The target is a bacterial transcription factor zinc-finger domain-containing protein.

Target sequence: MMVWKKVEAGTLPTEAPVKLWAGNGRGEPCTACEQPILKSQAEYEPQYDGRAPIRLHVGCHGLWEAERRRRGYLPDD

Starting nanobody, numbered sequentially along its chain: QLQLVESGGGLVQAGGSMRLSCAASRNIYSYTVGWHRQAPGKQRELVAKIGLIGFEYADSVKGRFTISRDNTKNTVYLQMNSLKVEDTAVYYCAARSSRTGDDYWGQGTQVTVSS

This is the structural model for those sequences.
Amino acid sequence: MMVWKKVEAGTLPTEAPVKLWAGNGRGEPCTACEQPILKSQAEYEPQYDGRAPIRLHVGCHGLWEAERRRRGYLPDD
Amino acid sequence: QLQLVESGGGLVQAGGSMRLSCAASRNIYSYTVGWHRQAPGKQRELVAKIGLIGFEYADSVKGRFTISRDNTKNTVYLQMNSLKVEDTAVYYCAARSSRTGDDYWGQGTQVTVSS
Repeated sequence: MMVWKKVEAGTLPTEAPVKLWAGNGRGEPCTACEQPILKSQAEYEPQYDGRAPIRLHVGCHGLWEAERRRRGYLPDD
Repeated sequence: QLQLVESGGGLVQAGGSMRLSCAASRNIYSYTVGWHRQAPGKQRELVAKIGLIGFEYADSVKGRFTISRDNTKNTVYLQMNSLKVEDTAVYYCAARSSRTGDDYWGQGTQVTVSS
């Protein structure tokens, strides 16, 4: 439920990222759950023009994409 | 039909870097996309893939290769650093629909690492 609140507040964006990178965590806070993304954990980094990238645990990224889908923001494919 | 076109391959010295690109003919946002490679006399192997619910790198490329995607260009990249002779292979772009399970493959691009 933290993810939907952050989407509503604008802390997590609704638009698709321009670029997507993935790799190991670096100890920085997850934008969704606010806990560090440890080096032993996977990190997604959705990137946007004109704002700092957000950082997400794999699970948090999945919840964020699910919320975007529920709100109708994912493209058809 | 989804078409995938690789580019960026060629000859590079060991220790060098190269970036491969894969242009998709349409939106691949929800696809799992990635790169495989096949060296002469070997089976094709996964190099890296990225999807909405997970990603993977082959152990042999961790720390040296990075997969990324540009959603505005429907393009997937493989940044290859610290290249080794054993990285020599034909590299293939691949995409799998999460909705249908259908696989799509590019034609391949040759990467040759000389010592």

Every structure and outcome here comes from a prediction model, and nothing has been measured in a lab.

With Gly51Leu+Phe55Gln, the predicted interface is far worse than that of the starting design. In the binder's CDR2, Gly51 makes a backbone hydrogen bond to target Tyr44, while Phe55 rests against target Ala22, Gly23, Ala42, Tyr44 and Val58. The mutant has no reliable pose. Leucine may crowd the backbone contact, and polar glutamine may suit the largely nonpolar patch poorly, but the two effects cannot be separated.

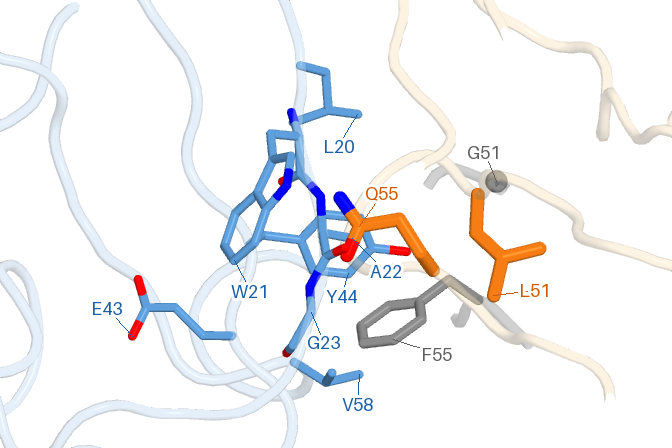
Gly51Leu+Phe55Gln laid onto the earlier pose near target Ala22, Tyr44 and Val58, with old side chains gray, new ones orange and target residues blue. The close-ups each come from a single predicted structure, whose polar contacts are dashed; the text goes by what most predictions agree on, which may be fewer bonds.

Gly54Phe+Arg99Tyr is flagged for a predicted loss of affinity. Binder Gly54 provides a second backbone hydrogen bond to target Tyr44, and Arg99 in CDR3 bonds to the backbone of target Asp77. With two new rings, placement becomes uncertain. Position 54 may lack room, or the target's acidic tail may prefer a positive neighbor.

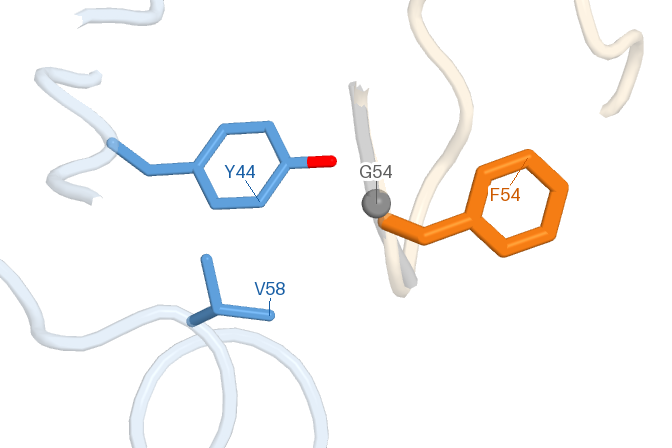
Gly54Phe beside target Tyr44 and Val58.

Carrying Ile53Val+Gly54Ala, the binder is predicted to bind about as before. Its Ile53 only brushes target Tyr44 and Val58, and valine does likewise while also grazing target Gly62. Binder Ala54 keeps the backbone bond to target Tyr44, so a methyl group appears to fit there. The starting design is retained.

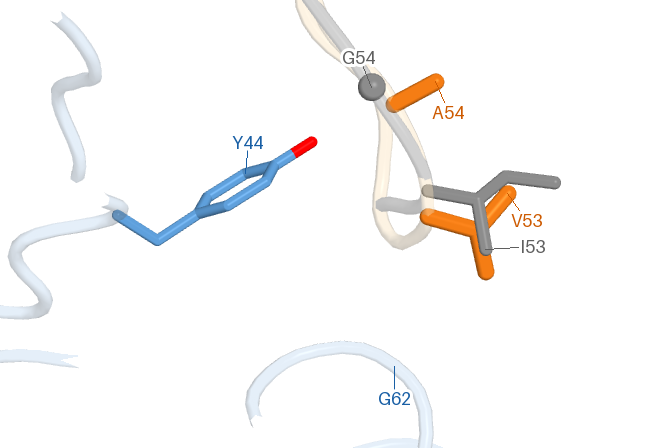
Ile53Val+Gly54Ala beside target Tyr44 and Gly62.

One would expect the Asn27Glu+Gly54Val mutant to bind more weakly than the starting design. Asn27 in CDR1 skims target Pro75, Asp76 and Asp77, where glutamate could meet charge repulsion. Branched valine at binder position 54 may also strain a loop that accepts alanine. No dependable pose is available to decide between these ideas.

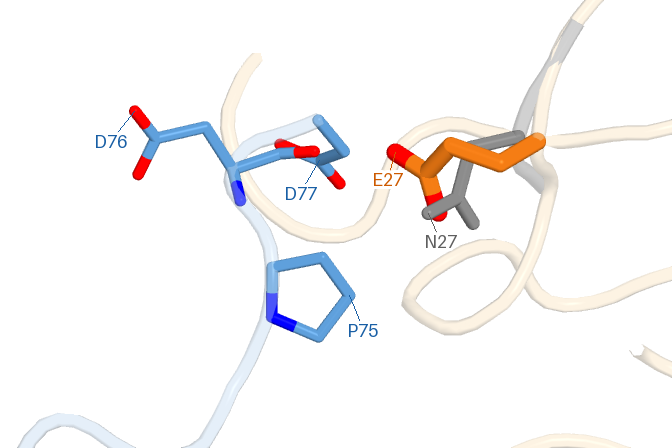
Asn27Glu near target Pro75, Asp76 and Asp77.

Applied to the starting binder, Gly51Ser+Arg99Phe is predicted to be detrimental to binding. The original residues hydrogen-bond to target Tyr44 and Asp77 respectively, whereas the mutant cannot be placed with confidence. A phenylalanine side chain cannot donate arginine's hydrogen bond, and even serine may be too large at binder position 51.

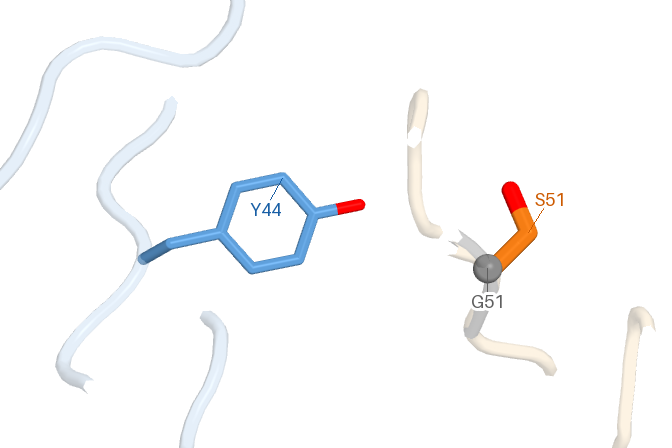
Gly51Ser beside target Tyr44.

The Ser30Leu+Asp103Glu mutant shows better predicted binding. In CDR1, position 30 trades a hydrogen bond to target Asp77 for packing against that residue, and binder Arg99 gains packing there too. Position 103 in CDR3 has no lasting target contact in either form. This points to leucine's larger surface as the likelier cause, without isolating it. Both replacements are carried forward.

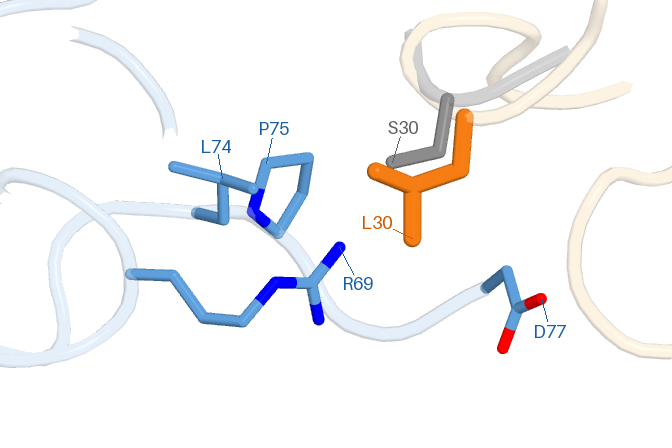
Ser30Leu among target Arg69, Leu74, Pro75 and Asp77.

The modelled interface for Leu52Ser+Phe55Arg is far worse than that of the best design so far. Binder Leu52 meets a target helix, bonding through its backbone to His61 and leaning on Glu65. The mutant finds no convincing pose, plausibly because serine gives up packing surface while arginine brings a charge into the patch that binder Phe55 covers.

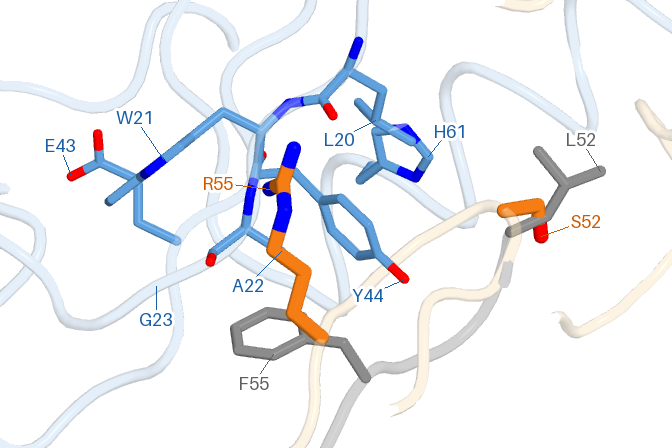
Leu52Ser+Phe55Arg laid onto the earlier pose near target Ala22, Tyr44 and His61.

Leu52Ile+Ile53Gly is flagged as making little difference to predicted affinity. Binder Ile52 keeps the backbone bond to target His61 and now packs against both that histidine and target Glu65. Binder Gly53 only grazes target Tyr44. A small gain may offset a small loss, or both replacements may be neutral. Neither is kept.

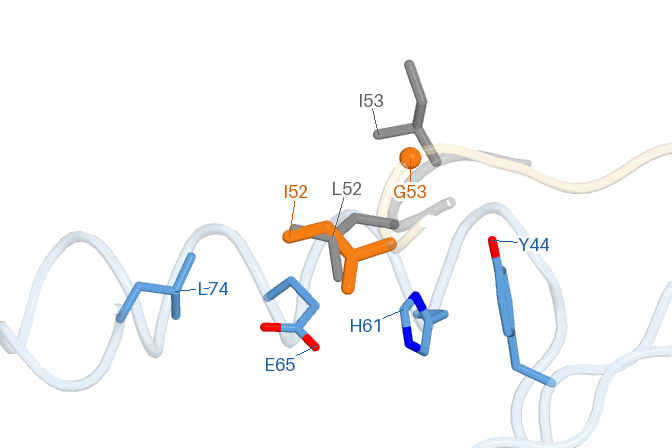
Leu52Ile+Ile53Gly near target Tyr44, His61 and Glu65.

With Ile50Thr+Gly54Ala, the binder is expected to bind much less readily. Ile50 in CDR2 nestles against target Leu20, Ala22 and Tyr44, and the mutant has no trustworthy placement. Since Gly54Ala is tolerated alongside Ile53Val, suspicion falls on threonine, which shortens the side chain and puts a hydroxyl against a hydrophobic surface.

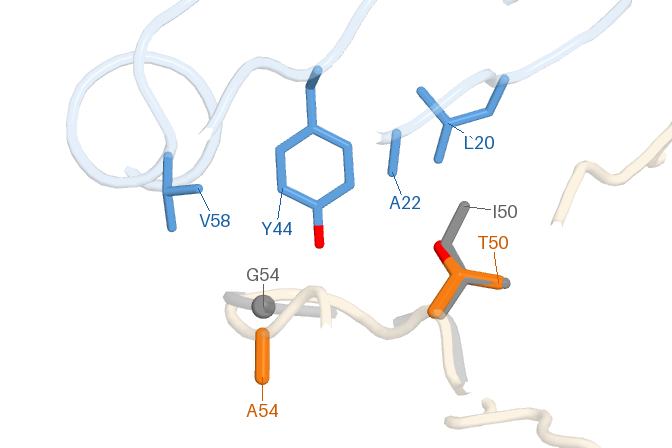
Ile50Thr+Gly54Ala laid onto the earlier pose near target Leu20, Ala22 and Tyr44.

One would expect Thr32Val+Ile53Leu to bind more tightly than the best design so far. The contacts do not explain this well. Position 32 in CDR1 makes no consistent target contact before or after, and binder Leu53 merely adds target Gly62 to light contacts with Tyr44 and Val58, as valine does in the earlier mutant. A subtle effect on loop shape is possible. Both replacements are kept.

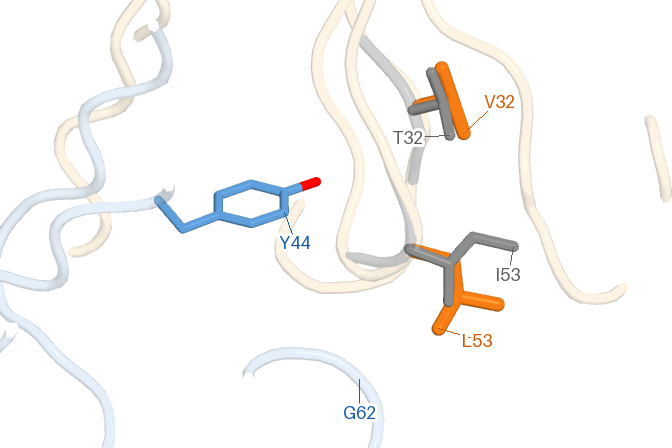
Thr32Val+Ile53Leu with target Tyr44 and Gly62.

Applied to this updated binder, Gly51Asn+Tyr57Ile is predicted to be highly detrimental to binding. Tyr57 in CDR2 hydrogen-bonds to the backbone of target Ala22, which an isoleucine side chain cannot do. Asparagine also adds bulk where the binder's backbone approaches target Tyr44. Either could explain why the pose becomes uncertain.

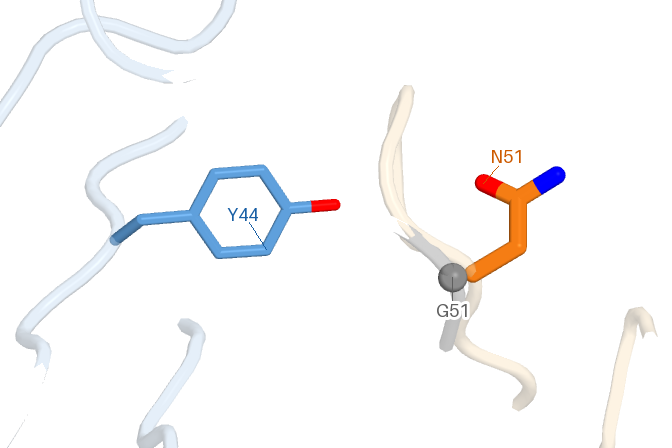
Gly51Asn beside target Tyr44.

The Leu30Ser+Gly51Ser mutant shows much poorer predicted binding. It removes the leucine that packs against target Asp77 and again places a side chain at binder position 51, leaving no reliable pose. The starting design docks with serine at position 30, so losing the glycine seems the more disruptive change.

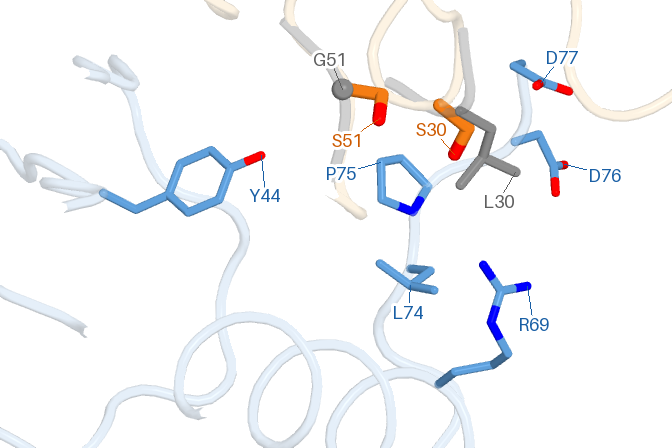
Leu30Ser+Gly51Ser with target Tyr44, Leu74, Pro75 and Asp77.

For Leu30Trp+Tyr57Thr, the computed interface is far worse than that of the best design so far. Tryptophan may be too bulky for leucine's place beside target Asp77, and threonine is probably too short to reach the backbone of target Ala22 as tyrosine does. The mutant's placement is too uncertain to confirm either.

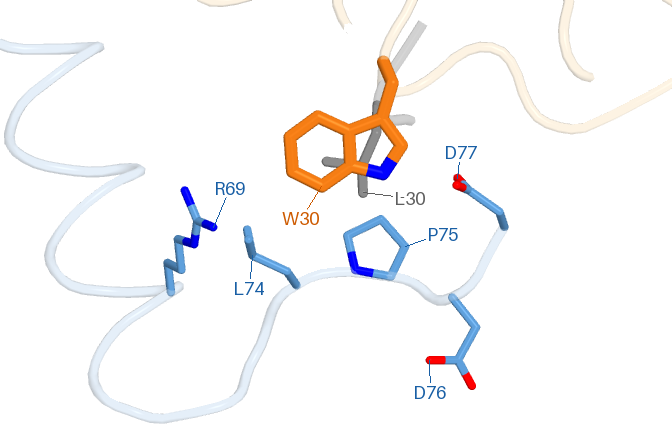
Leu30Trp among target Arg69, Leu74, Pro75 and Asp77.

Leu53Ile+Phe55Leu is flagged for a large predicted loss of affinity. Isoleucine at the binder's lightly engaged position 53 is compatible with docking in earlier designs, yet this mutant has no convincing pose. Phe55Leu is therefore the likelier cause. Hydrophobicity alone seems insufficient, perhaps because leucine cannot match a flat ring's reach across target Ala22, Gly23, Ala42, Glu43, Tyr44 and Val58.

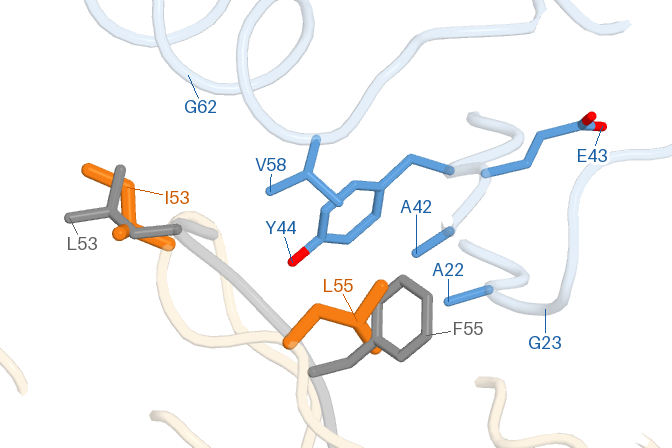
Leu53Ile+Phe55Leu near target Ala22, Gly23, Tyr44 and Val58.

Given Ile50Asn+Tyr57Asn, the binder is predicted to bind far less readily. One asparagine puts a polar amide where isoleucine meets target Leu20, Ala22 and Tyr44. The other can form hydrogen bonds but may fall short of the backbone of target Ala22. No dependable pose emerges.

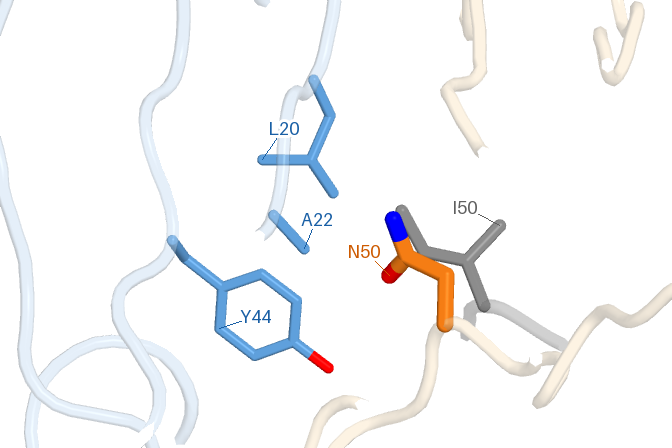
Ile50Asn beside target Leu20, Ala22 and Tyr44.

The Tyr31Asp+Leu52Ile mutant would be expected to bind more tightly than the best design so far. In CDR1, Tyr31 only brushes target Asp77, and Asp31 has no persistent target contact. Binder Ile52 again adds packing against target His61 while keeping the existing contacts, and binder Leu30 now reaches target Leu74. Isoleucine's branching may fit the helix better, but it brings no net gain when paired with Ile53Gly, so the credit stays with the pair. Both replacements are carried forward.

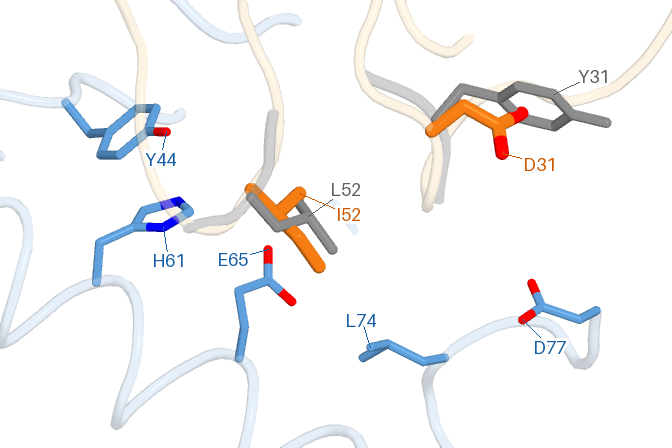
Tyr31Asp+Leu52Ile with target His61, Glu65, Leu74 and Asp77.

In this new background, Ile50Val+Phe55Asn is predicted to harm binding severely. Both original residues press against target Ala22 and Tyr44, forming a shared hydrophobic contact. Valine trims one side of it and asparagine removes the ring from the other, which plausibly explains why the mutant cannot be placed confidently.

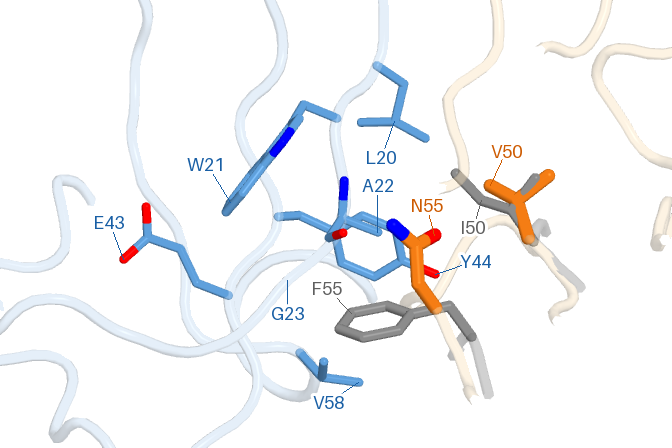
Ile50Val+Phe55Asn laid onto the earlier pose near target Leu20, Ala22 and Tyr44.

The Gly51Ile+Gly54Trp mutant shows far poorer modelled binding. Both glycines hydrogen-bond through their backbones to target Tyr44, and with large side chains in their place the pose is unresolved. The added bulk probably holds CDR2 away from the tyrosine or distorts the loop.

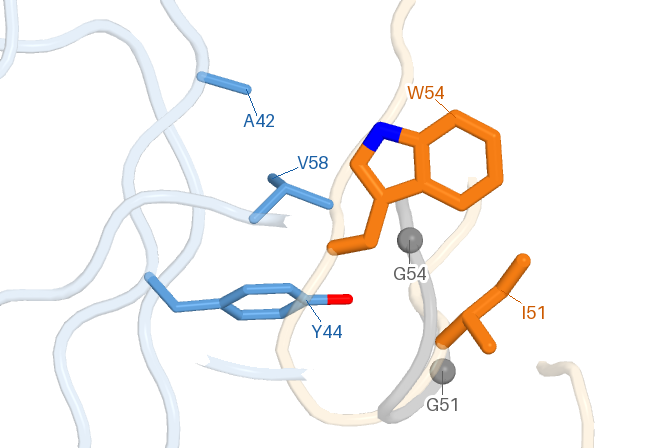
Gly51Ile+Gly54Trp laid onto the earlier pose near target Ala42, Tyr44 and Val58.

With Gly51Ser+Ile52Leu, the predicted interface is far worse than that of the best design so far. The backbone bonds to target Tyr44 and His61 survive, but binder position 52 stops packing against target His61 and Glu65. In CDR1, Tyr29 loses its packing against target Pro17, as does Leu30 against target Leu74. Leucine at position 52 reaches target Glu65 in earlier designs, so serine may be nudging the binder out of its close fit.

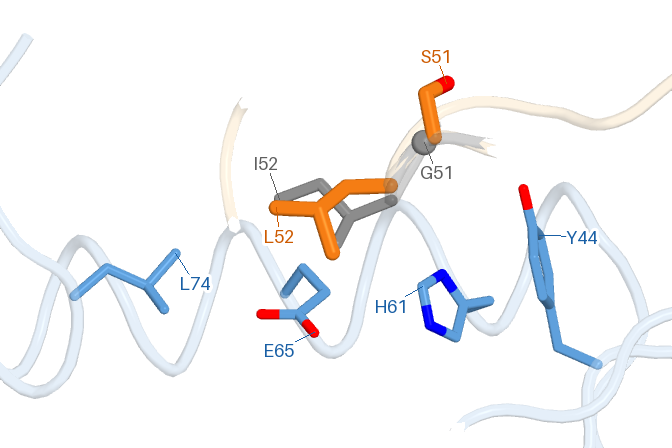
Gly51Ser+Ile52Leu near target Tyr44, His61, Glu65 and Leu74.

The best design overall carries Ser30Leu+Tyr31Asp+Thr32Val+Leu52Ile+Ile53Leu+Asp103Glu. Its interface is modelled with confidence, and it is predicted to bind far better than the starting nanobody.

Final sequence: QLQLVESGGGLVQAGGSMRLSCAASRNIYLDVVGWHRQAPGKQRELVAKIGILGFEYADSVKGRFTISRDNTKNTVYLQMNSLKVEDTAVYYCAARSSRTGDEYWGQGTQVTVSS

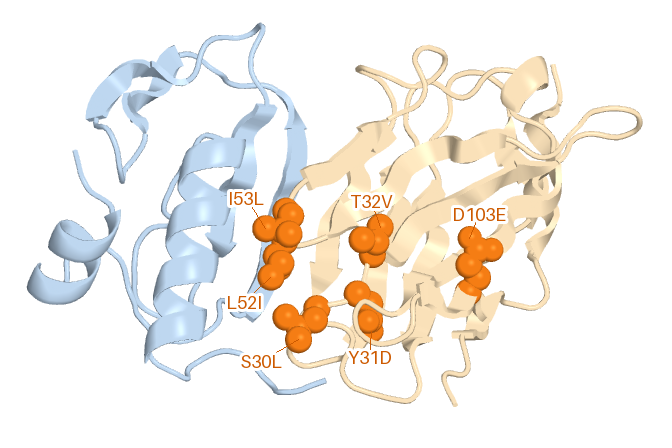
The whole final complex, with the target pale blue, the binder pale orange and side chains that differ from the start as orange spheres.

Against this target, the predictions favor a binder whose CDR2 fits closely around target Tyr44. That means hydrophobic isoleucine at binder position 50, glycine at 51, glycine or alanine at 54, a phenylalanine ring at 55, and tyrosine at 57 to reach the backbone of target Ala22. Binder Tyr29 adds hydrogen bonds to target Glu65 and Arg68, while framework Arg69 and Asn71 of the binder pair backbone to backbone with target Leu20 and Val18, although no mutant tests these positions.

Predicted gains come around that core, with binder Leu30 against target Leu74 and Pro75, binder Ile52 against target His61 and Glu65, and leucine at the more permissive position 53. Each arrives with a partner replacement that makes no steady target contact, so individual contributions remain inferences. The predictions disfavor every tested mutant with a side chain at binder position 51, anything larger than alanine at 54, a smaller or more polar residue at 50, or no aromatic ring at 55 or 57.